The target is Secretion system C-terminal sorting domain-containing protein, from Candidatus Marinimicrobia.

Target sequence (residues cited without a prefix): MAENYALDPAYPNPFNVPFTLPFSLNESMHVTVDLFTLNGRKLMTVVDYDFGTGNHELMVNTDNLASDLYVVRTVINGHPNLQKVVLLK

Starting antibody Fv (heavy chain H: and light chain L:, each numbered sequentially): VH: EVQLVESGGDLVKPGGSLKLSCAASRFTFSNYWMSWVRQTPDKRLEWVATITSRGGATYYPDSVKGRFTISRDNAKNTLYLQMSSLRSEDTAMYYCARDEDTPMDYWGQGTSVTVSS VL: DVVMTQTPLSLPVSLGDQASISCRSSQSLLNDLGFTYLHWYLQKPGQSPKVLMYKASDRFSGVSDRFSGSGSGTDFTLKISRVEAEDLGVYFCSQHSVVYATFGAGTKLELK

A model of the two together, with the target as the first chain:
């Protein structure tokens, strides 16, 4: 099935707070973004929201986290994507 | 430790309705996706509903889609399952579960639903 | 639909035995980060299910190192090095793809 969205890599990576998660939607879709430790522990819900058509740049602030490797889970219209991000303070 | 306590299970007739509740405590409820899973009398487990942290999306298998509605009230730390058009095959123990990235890591004790004439 | 198939459905053991339970999925469970979204749950008699293993080989907090999980893609195994009475119950494997979960039929670990 063709996807009606595009999700790009988070940047910068490595980052020193914040990082940006760019995505584009061809129609209105529900988007969740969640942050986890590498071993799967939930750290925060970044968004759980309906986004409109167009290009979006979501800024993610992780001021309260230590330098480490983290997992960003983005679910767009029920379709999950996982990315590793490296916080380097 | 995470605590989940289900309630509202009952005996109902086919075609009836029932609303289940799950009281959550000892974790930040609004930060987690939540799910309902049922265990039928033959001991099989079937996922029946998932809701995102803020309730922005819900997901169901075809077996209950259109008949069951999952919802949450984050101010009350409570998860709900509204069931309608109940059938005998909906007879099960209903568990609420906290949904991590990969596993459902904490489950309640369950509430029993029996659908019988 | 991802179908999870467990074997055996019943596994009689003596205390102290090694036990091995198999789970097969109809589709690969490997994600883009190299993790396998295969989980194991144990339901002891009279209790609700509790997570035992996640991501095929990782033990959940508090789980004895007598439990080990392995497997790749579609074929998975849970091993118990020395069965104790507290291990008796029904073991379920599961895949959990964020918005969709399916479970195996269960393997009942019971005394001979």
């Amino acid at each position: 099935m063709a996807e009606n969205y595009a999700l790009d890599p988070a940047y910068p990576n490595p980052f020193n707070v914040p990082f940006t998660l760019p995505f584009s939607l061809n129609e209105s879709m529900h988007v969740t973004v969640d942050l986890f430790t590498l071993n799967g522990r939930k750290l925060m819900t970044v968004v759980d929201y309906d986004f409109g058509t167009g290009n979006h740049e979501l800024m993610v602030n992780t001021d309260n986290l230590a330098s480490d490797l983290y997992v960003v889970r983005t679910v767009i219209n029920g379709h999950p994507n996982l990315q590793k991000v490296v916080l380097l303070k | 430790e995470v605590q989940l306590v289900e309630s509202g299970g009952d005996l109902v007739k086919p075609g009836g309705s029932l609303k289940l509740s799950c009281a959550a405590s000892r974790f930040t409820f609004s930060n987690y996706w939540m799910s309902w899973v049922r265990q039928t009398p033959d001991k099989r487990l079937e996922w029946v509903a998932t809701i995102t942290s803020r309730g922005g999306a819900t997901y169901y298998p075809d077996s209950v889609k259109g008949r069951f509605t999952i919802s949450r009230d984050n101010a009350k730390n409570t998860l709900y399952l509204q069931m309608s058009s109940l059938r005998s095959e909906d007879t099960a123990m209903y568990y609420c579960a906290r949904d991590e990235d990969t596993p459902m890591d904490y489950w309640g004790q369950g509430t029993s639903v029996t659908v019988s004439s | 639909d991802v179908v999870m198939t467990q074997t055996p459905l019943s596994l009689p053991v003596s205390l102290g035995d090694q036990a091995s339970i198999s789970c097969r999925s109809s589709q690969s469970l490997l994600n883009d980060l190299g993790f396998t979204y295969l989980h194991w749950y144990l339901q002891k008699p009279g209790q609700s299910p509790k997570v035992l293993m996640y991501k095929a080989s990782d033990r959940f907090s508090g789980v004895s190192d007598r439990f080990s999980g392995s497997g790749s893609g579609t074929d998975f195994t849970l091993k118990i090095s020395r069965v104790e009475a507290e291990d008796l119950g029904v073991y379920f494997c599961s895949q959990h793809s964020v918005v969709y979960a399916t479970f195996g039929a269960g393997t009942k670990l019971e005394l001979k």

All structures and binding changes described here were predicted by a computational model, not measured.

## Variant 1: CDR-H2

Together, H:R54→N, H:G56→Q and H:A57→T greatly weakened predicted binding relative to the starting design. H:R54 had packed against target T45 and D48, the backbone of H:G56 had hydrogen-bonded to target H30 and D48, and H:A57 had rested on target H30. The variant could not be placed reliably. This close-fitting loop may have been distorted, though no single substitution could be blamed.

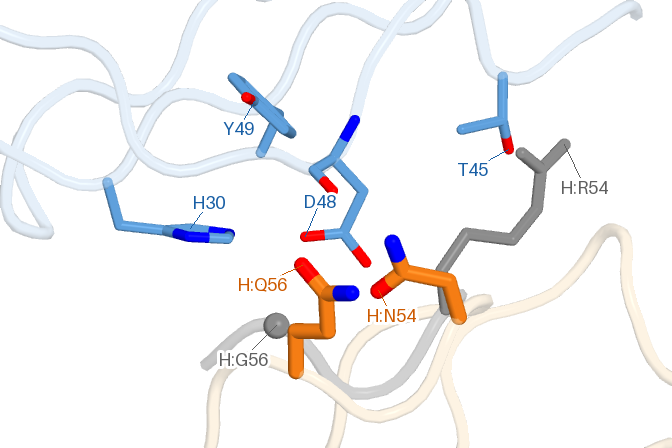
H:R54→N and H:G56→Q overlaid on the earlier pose near target H30, T45 and D48, with old side chains gray, new ones orange and target residues blue. Throughout, dashed lines are the polar contacts of just the one model drawn; the text goes by what most predictions agree on, which may be fewer bonds.

## Variant 2: CDR-L2

The L:K55→Q variant showed reduced binding in the model. The lysine had grazed the target loop at L38, N39 and G40, whereas the neutral glutamine grazed only N39. Such faint contacts did little to explain the loss.

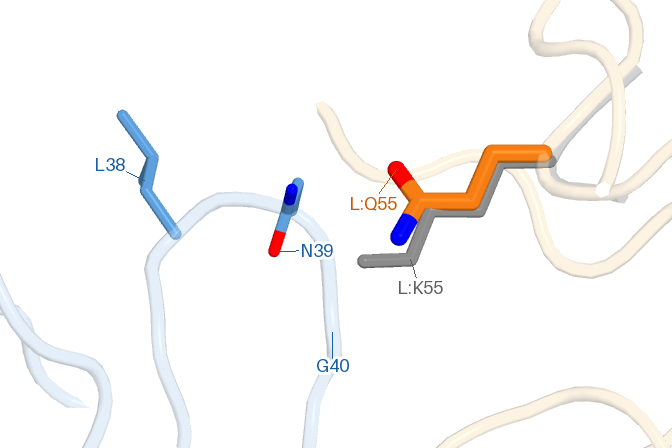
L:K55→Q beside target L38, N39 and G40.

## Variant 3: CDR-H3

Per the model, H:E100→G probably impaired recognition severely. The glutamate had packed against target K42, a favorable neighbor for an acidic side chain. With glycine, no dependable pose emerged. Removing that side chain and making the loop more flexible could both have contributed.

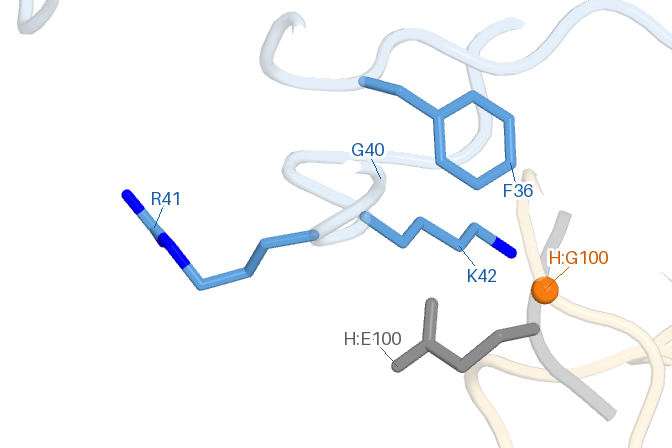
H:E100→G near target F36, G40 and K42.

## Variant 4: CDR-H1, CDR-L1 and CDR-L3

For H:Y32→T, L:Y37→S and L:V99→N combined, the predicted consequence for complex formation was a large loss. L:Y37 had packed on target L82, while H:Y32 and L:V99 had only brushed target K42 and G78, respectively. The new arrangement was uncertain. Stripping an aromatic ring from a hydrophobic contact was one plausible cause, but it was not tested alone.

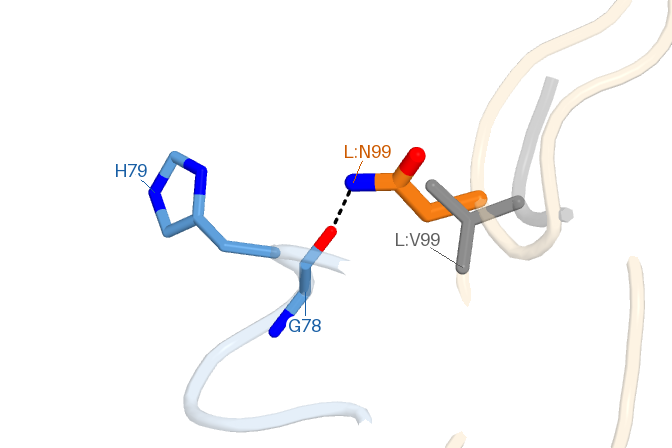
L:V99→N near target G78 and H79.

## Variant 5: CDR-H3

The H:D101→W form was predicted to grip the target more tightly. The aspartate had packed on target F36 and formed a salt bridge with R73, whereas the tryptophan packed against R73. An indole ring can lie along an arginine, burying surface and attracting its positive charge, which may have outweighed the lost salt bridge. This variant became the running best.

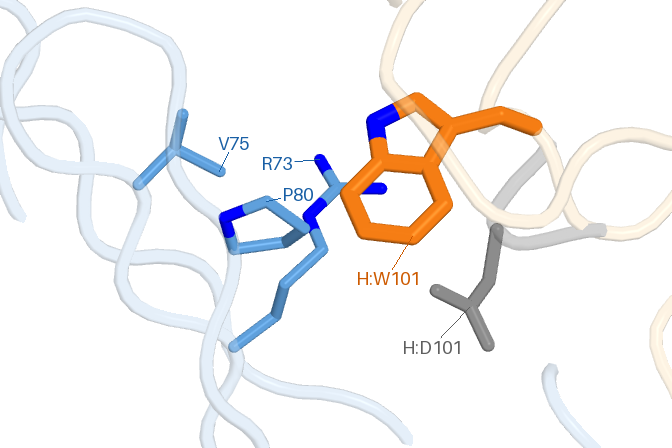
H:D101→W near target R73, V75 and P80, with the old binder overlaid on the new pose.

## Variant 6: CDR-H2

H:G56→R weakened predicted binding relative to the new running best. Glycine's backbone hydrogen bonds to target H30 and D48 gave way to arginine packing on the same residues. Elsewhere, L:V99 gained contact with target G78, but H:W33 lost R73 and L:L33 lost V71. Despite the nearby acid, the backbone geometry that glycine allows seemed more valuable than a positive charge.

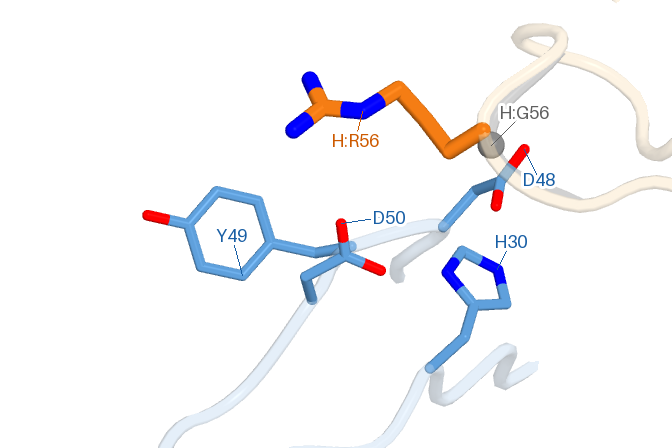
H:G56→R beside target H30, D48 and D50.

## Variant 7: CDR-H1

The H:N31→R variant showed sharply reduced binding in the model. The asparagine had hydrogen-bonded to both the backbone and side chain of target T45, and through its own backbone to K42. No reliable pose was found with arginine, which was probably too long for these bonds and would have brought positive charge near target K42.

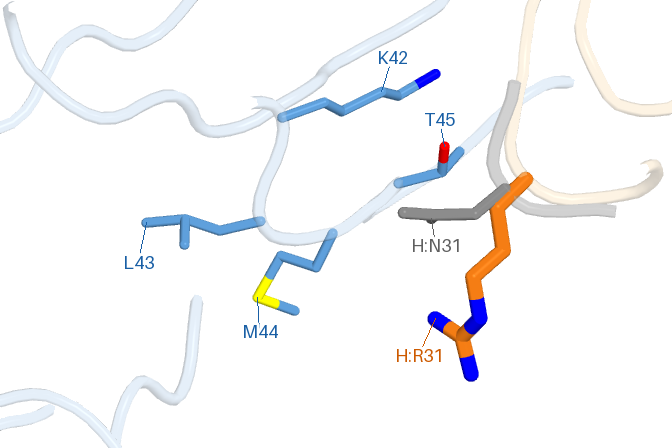
H:N31→R alongside target K42 through T45.

## Variant 8: CDR-H1, CDR-L1 and CDR-L3

Per the model, H:Y32→H, L:L33→V and L:S97→V together probably impaired recognition. Histidine only skimmed target K42, where the tyrosine had packed in the running best. The shorter L:V33 kept target L82 and K84 but lost V71, and L:V97 stayed at the fringe of P80, like the serine before it. Packing was thinner, but the individual effects could not be separated.

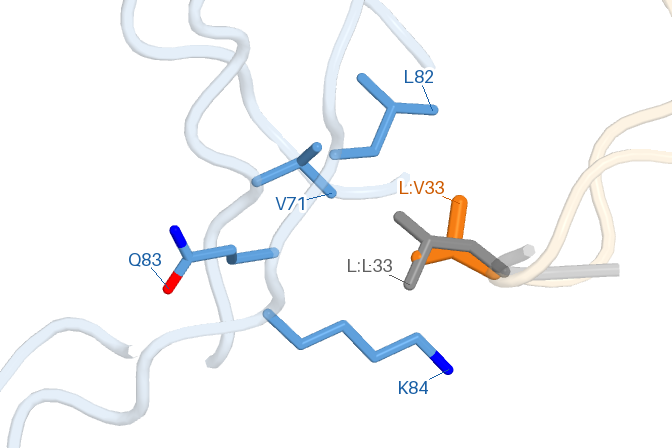
L:L33→V among target V71, L82, Q83 and K84.

## Variant 9: CDR-L1

For L:L33→Y, the computed effect on complex formation was a large loss. Leucine had packed against target V71, L82 and K84. Tyrosine packed on L82 and Q83 and hydrogen-bonded to the L82 backbone, but gave up V71 and K84. The ring was probably too bulky to settle where the leucine had, and the new bond apparently did not compensate.

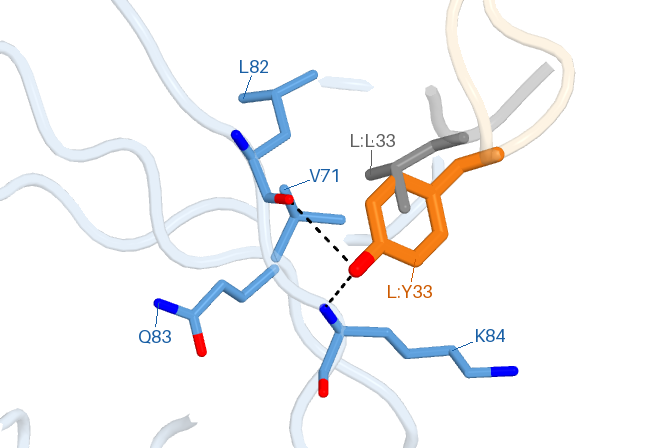
L:L33→Y among target V71, L82, Q83 and K84.

## Variant 10: CDR-H1, CDR-L1 and CDR-L3

The form carrying H:Y32→H, L:L33→V and L:V98→Q was predicted to hold the target more tightly, and became the running best. Histidine retained the packing on target K42. L:V33 exchanged target V71 for Q83, kept L82 and K84, and added a backbone hydrogen bond to K84. L:Q98 lightly touched target R73 and P80, where valine had no longer made steady contact.

Elsewhere, H:W33 traded packing on target R73 for a hydrogen bond to D34, while L:Y37 gained contact with L82 and L:V99 with G78. Variant 8 shared two of these substitutions, so the difference lay in CDR-L3, but whether L:V98→Q helped, L:S97→V hurt, or both remained unresolved.

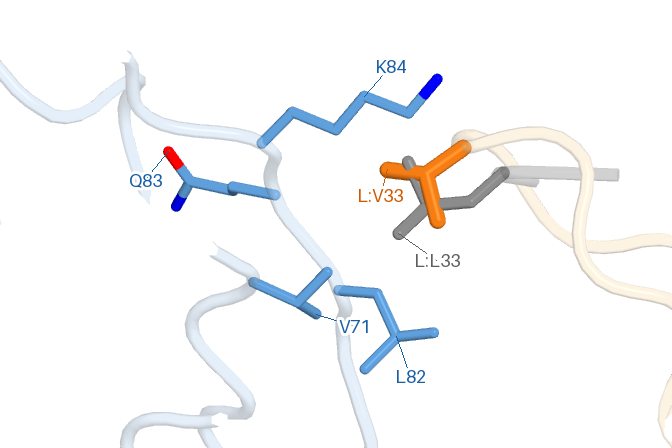
L:L33→V beside target V71, L82, Q83 and K84.

## Variant 11: CDR-H2, CDR-H3 and CDR-L1

Combining H:Y59→L, H:W101→Y and L:N31→A greatly weakened predicted binding. In the running best, H:Y59 had lain against target G78, H:W101 had spanned F36, R73 and L82, and L:N31 had brushed L82. The model could not position the variant with confidence. All three side chains shrank, possibly leaving gaps, but their separate costs were unknown.

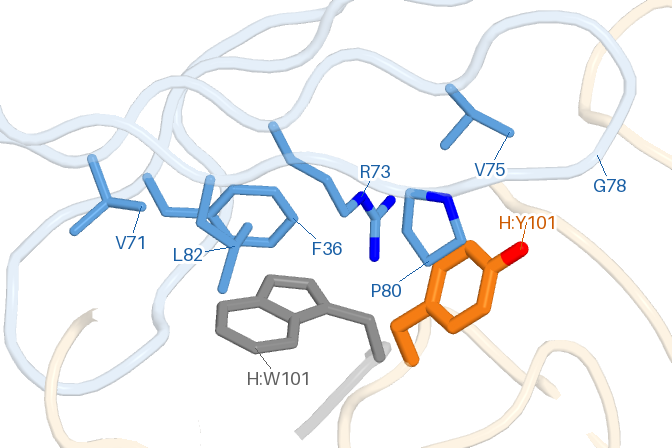
H:W101→Y near target F36, R73, V75 and L82.

## Variant 12: CDR-L2

The L:K55→Q variant, now built on variant 10, showed improved binding in the model and became the running best. Lysine had grazed target L38 and N39, and glutamine added only a faint touch on G40. Larger shifts occurred in CDR-H3: H:E100 gained packing on target F36 and K42, though it approached the like-charged D34, and H:W101 lost F36 and L82. Since the same substitution had fared worse in variant 2, its effect appeared to be indirect and dependent on the rest of the binder.

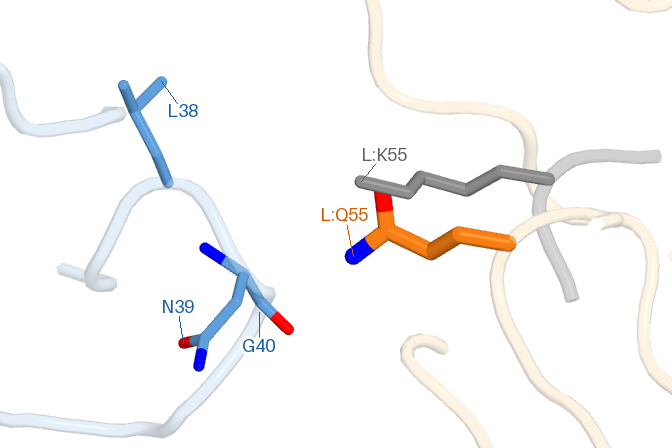
L:K55→Q next to target L38, N39 and G40.

## Variant 13: CDR-H2

Per the model, H:S53→G probably impaired recognition substantially. Serine had hydrogen-bonded to target T45 and, through its backbone, to D48, whereas glycine merely skimmed D48. H:N31 also lost its bonds to target T45, and H:H32 its packing on K42, although H:W101 regained L82. The small hydroxyl side chain seemed to support a network spanning two heavy-chain loops.

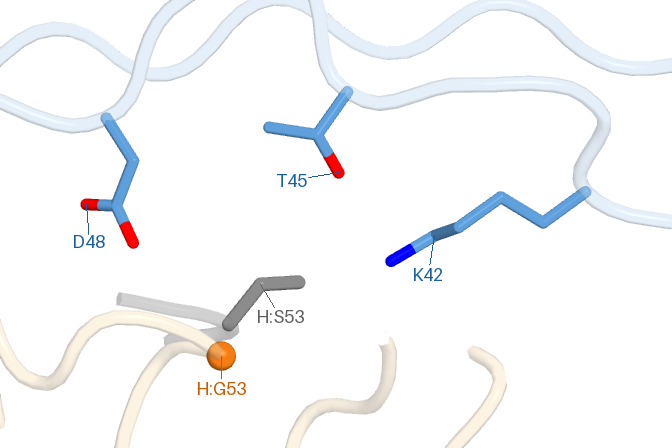
H:S53→G near target K42, T45 and D48.

## Variant 14: CDR-H2

H:A57→Y brought a large predicted loss in complex formation. The alanine's methyl group had packed against target H30, and with tyrosine no trustworthy pose was obtained. There was probably too little room for a ring, consistent with the loss in variant 1, which included a larger residue here.

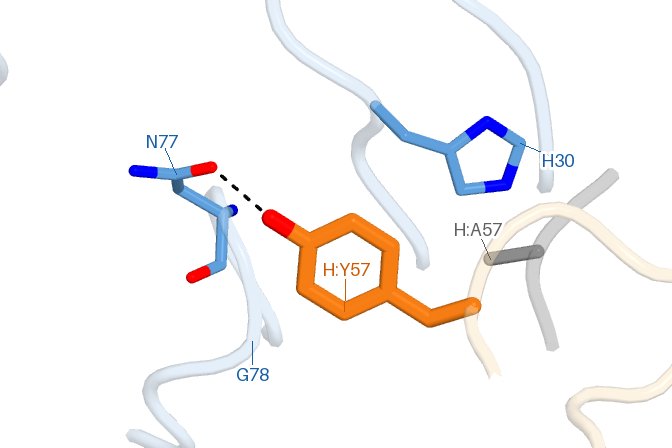
H:A57→Y near target H30, N77 and G78.

## Variant 15: CDR-H2

The H:Y59→F form was predicted to grip the target far less tightly. Both rings packed on target G78, so the local contacts did not explain why the hydroxyl mattered. Elsewhere, H:R54 lost packing on target T45 and H:E100 moved away from F36 and D34, while H:S53 gained a hydrogen bond to K42 and H:W101 packed on L82. A shift in the overall fit may have been responsible.

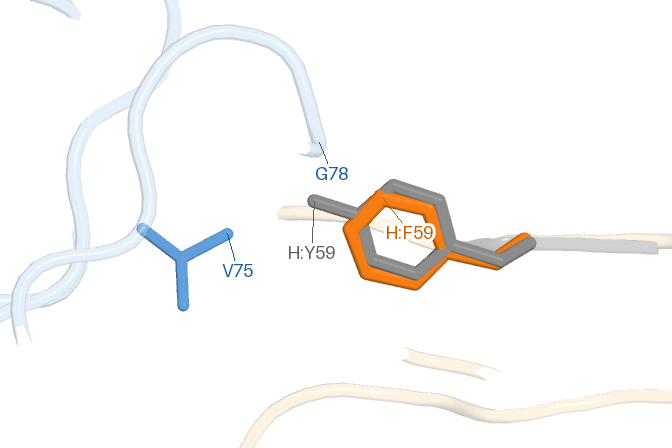
H:Y59→F near target V75 and G78.

## Variant 16: CDR-L1

L:N31→V left predicted binding about the same. Asparagine had packed on target L82, while valine made no consistent contact, suggesting that this interaction contributed little. The running best was kept.

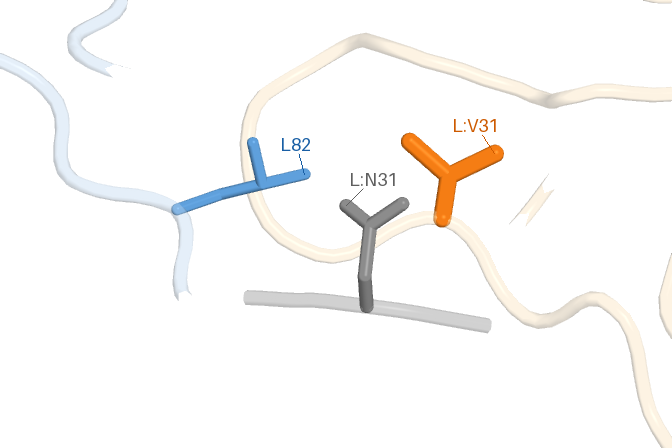
L:N31→V near target L82.

## The resulting design and the target's preferences

The best design overall was variant 12, carrying H:Y32→H, H:D101→W, L:L33→V, L:K55→Q and L:V98→Q. It was predicted to bind far better than the starting design, with a confidently modelled interface.

Final sequence: VH: EVQLVESGGDLVKPGGSLKLSCAASRFTFSNHWMSWVRQTPDKRLEWVATITSRGGATYYPDSVKGRFTISRDNAKNTLYLQMSSLRSEDTAMYYCARDEWTPMDYWGQGTSVTVSS VL: DVVMTQTPLSLPVSLGDQASISCRSSQSLLNDVGFTYLHWYLQKPGQSPKVLMYQASDRFSGVSDRFSGSGSGTDFTLKISRVEAEDLGVYFCSQHSQVYATFGAGTKLELK

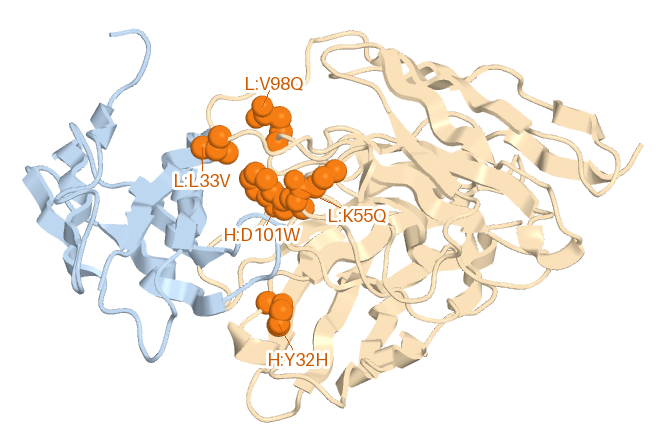
The whole final complex, with the target pale blue, the binder pale orange and side chains that differ from the start shown as orange spheres.

Around target H30, T45 and D48, the predictions favored short hydrogen-bonding side chains at H:N31 and H:S53, with glycine at H:G56 and a small residue at H:A57. In the final model, acidic H:E100 formed salt bridges with target K42 and R73, while the large aromatic H:W101 covered R73, V75 and P80. Against target G78, tyrosine was preferred at H:Y59.

On the light chain, the predictions favored a compact aliphatic side chain at L:V33 against target L82 to K84, with aromatic L:F35 and L:Y37 also packing on L82. H:H32, L:Q55 and L:Q98 were supported only in combination with other substitutions, and L:N31 tolerated valine. The predictions argued against adding bulk at H:N31, H:G56, H:A57 or L:V33, removing the side chain of H:S53 or H:E100, and dropping the hydroxyl of H:Y59.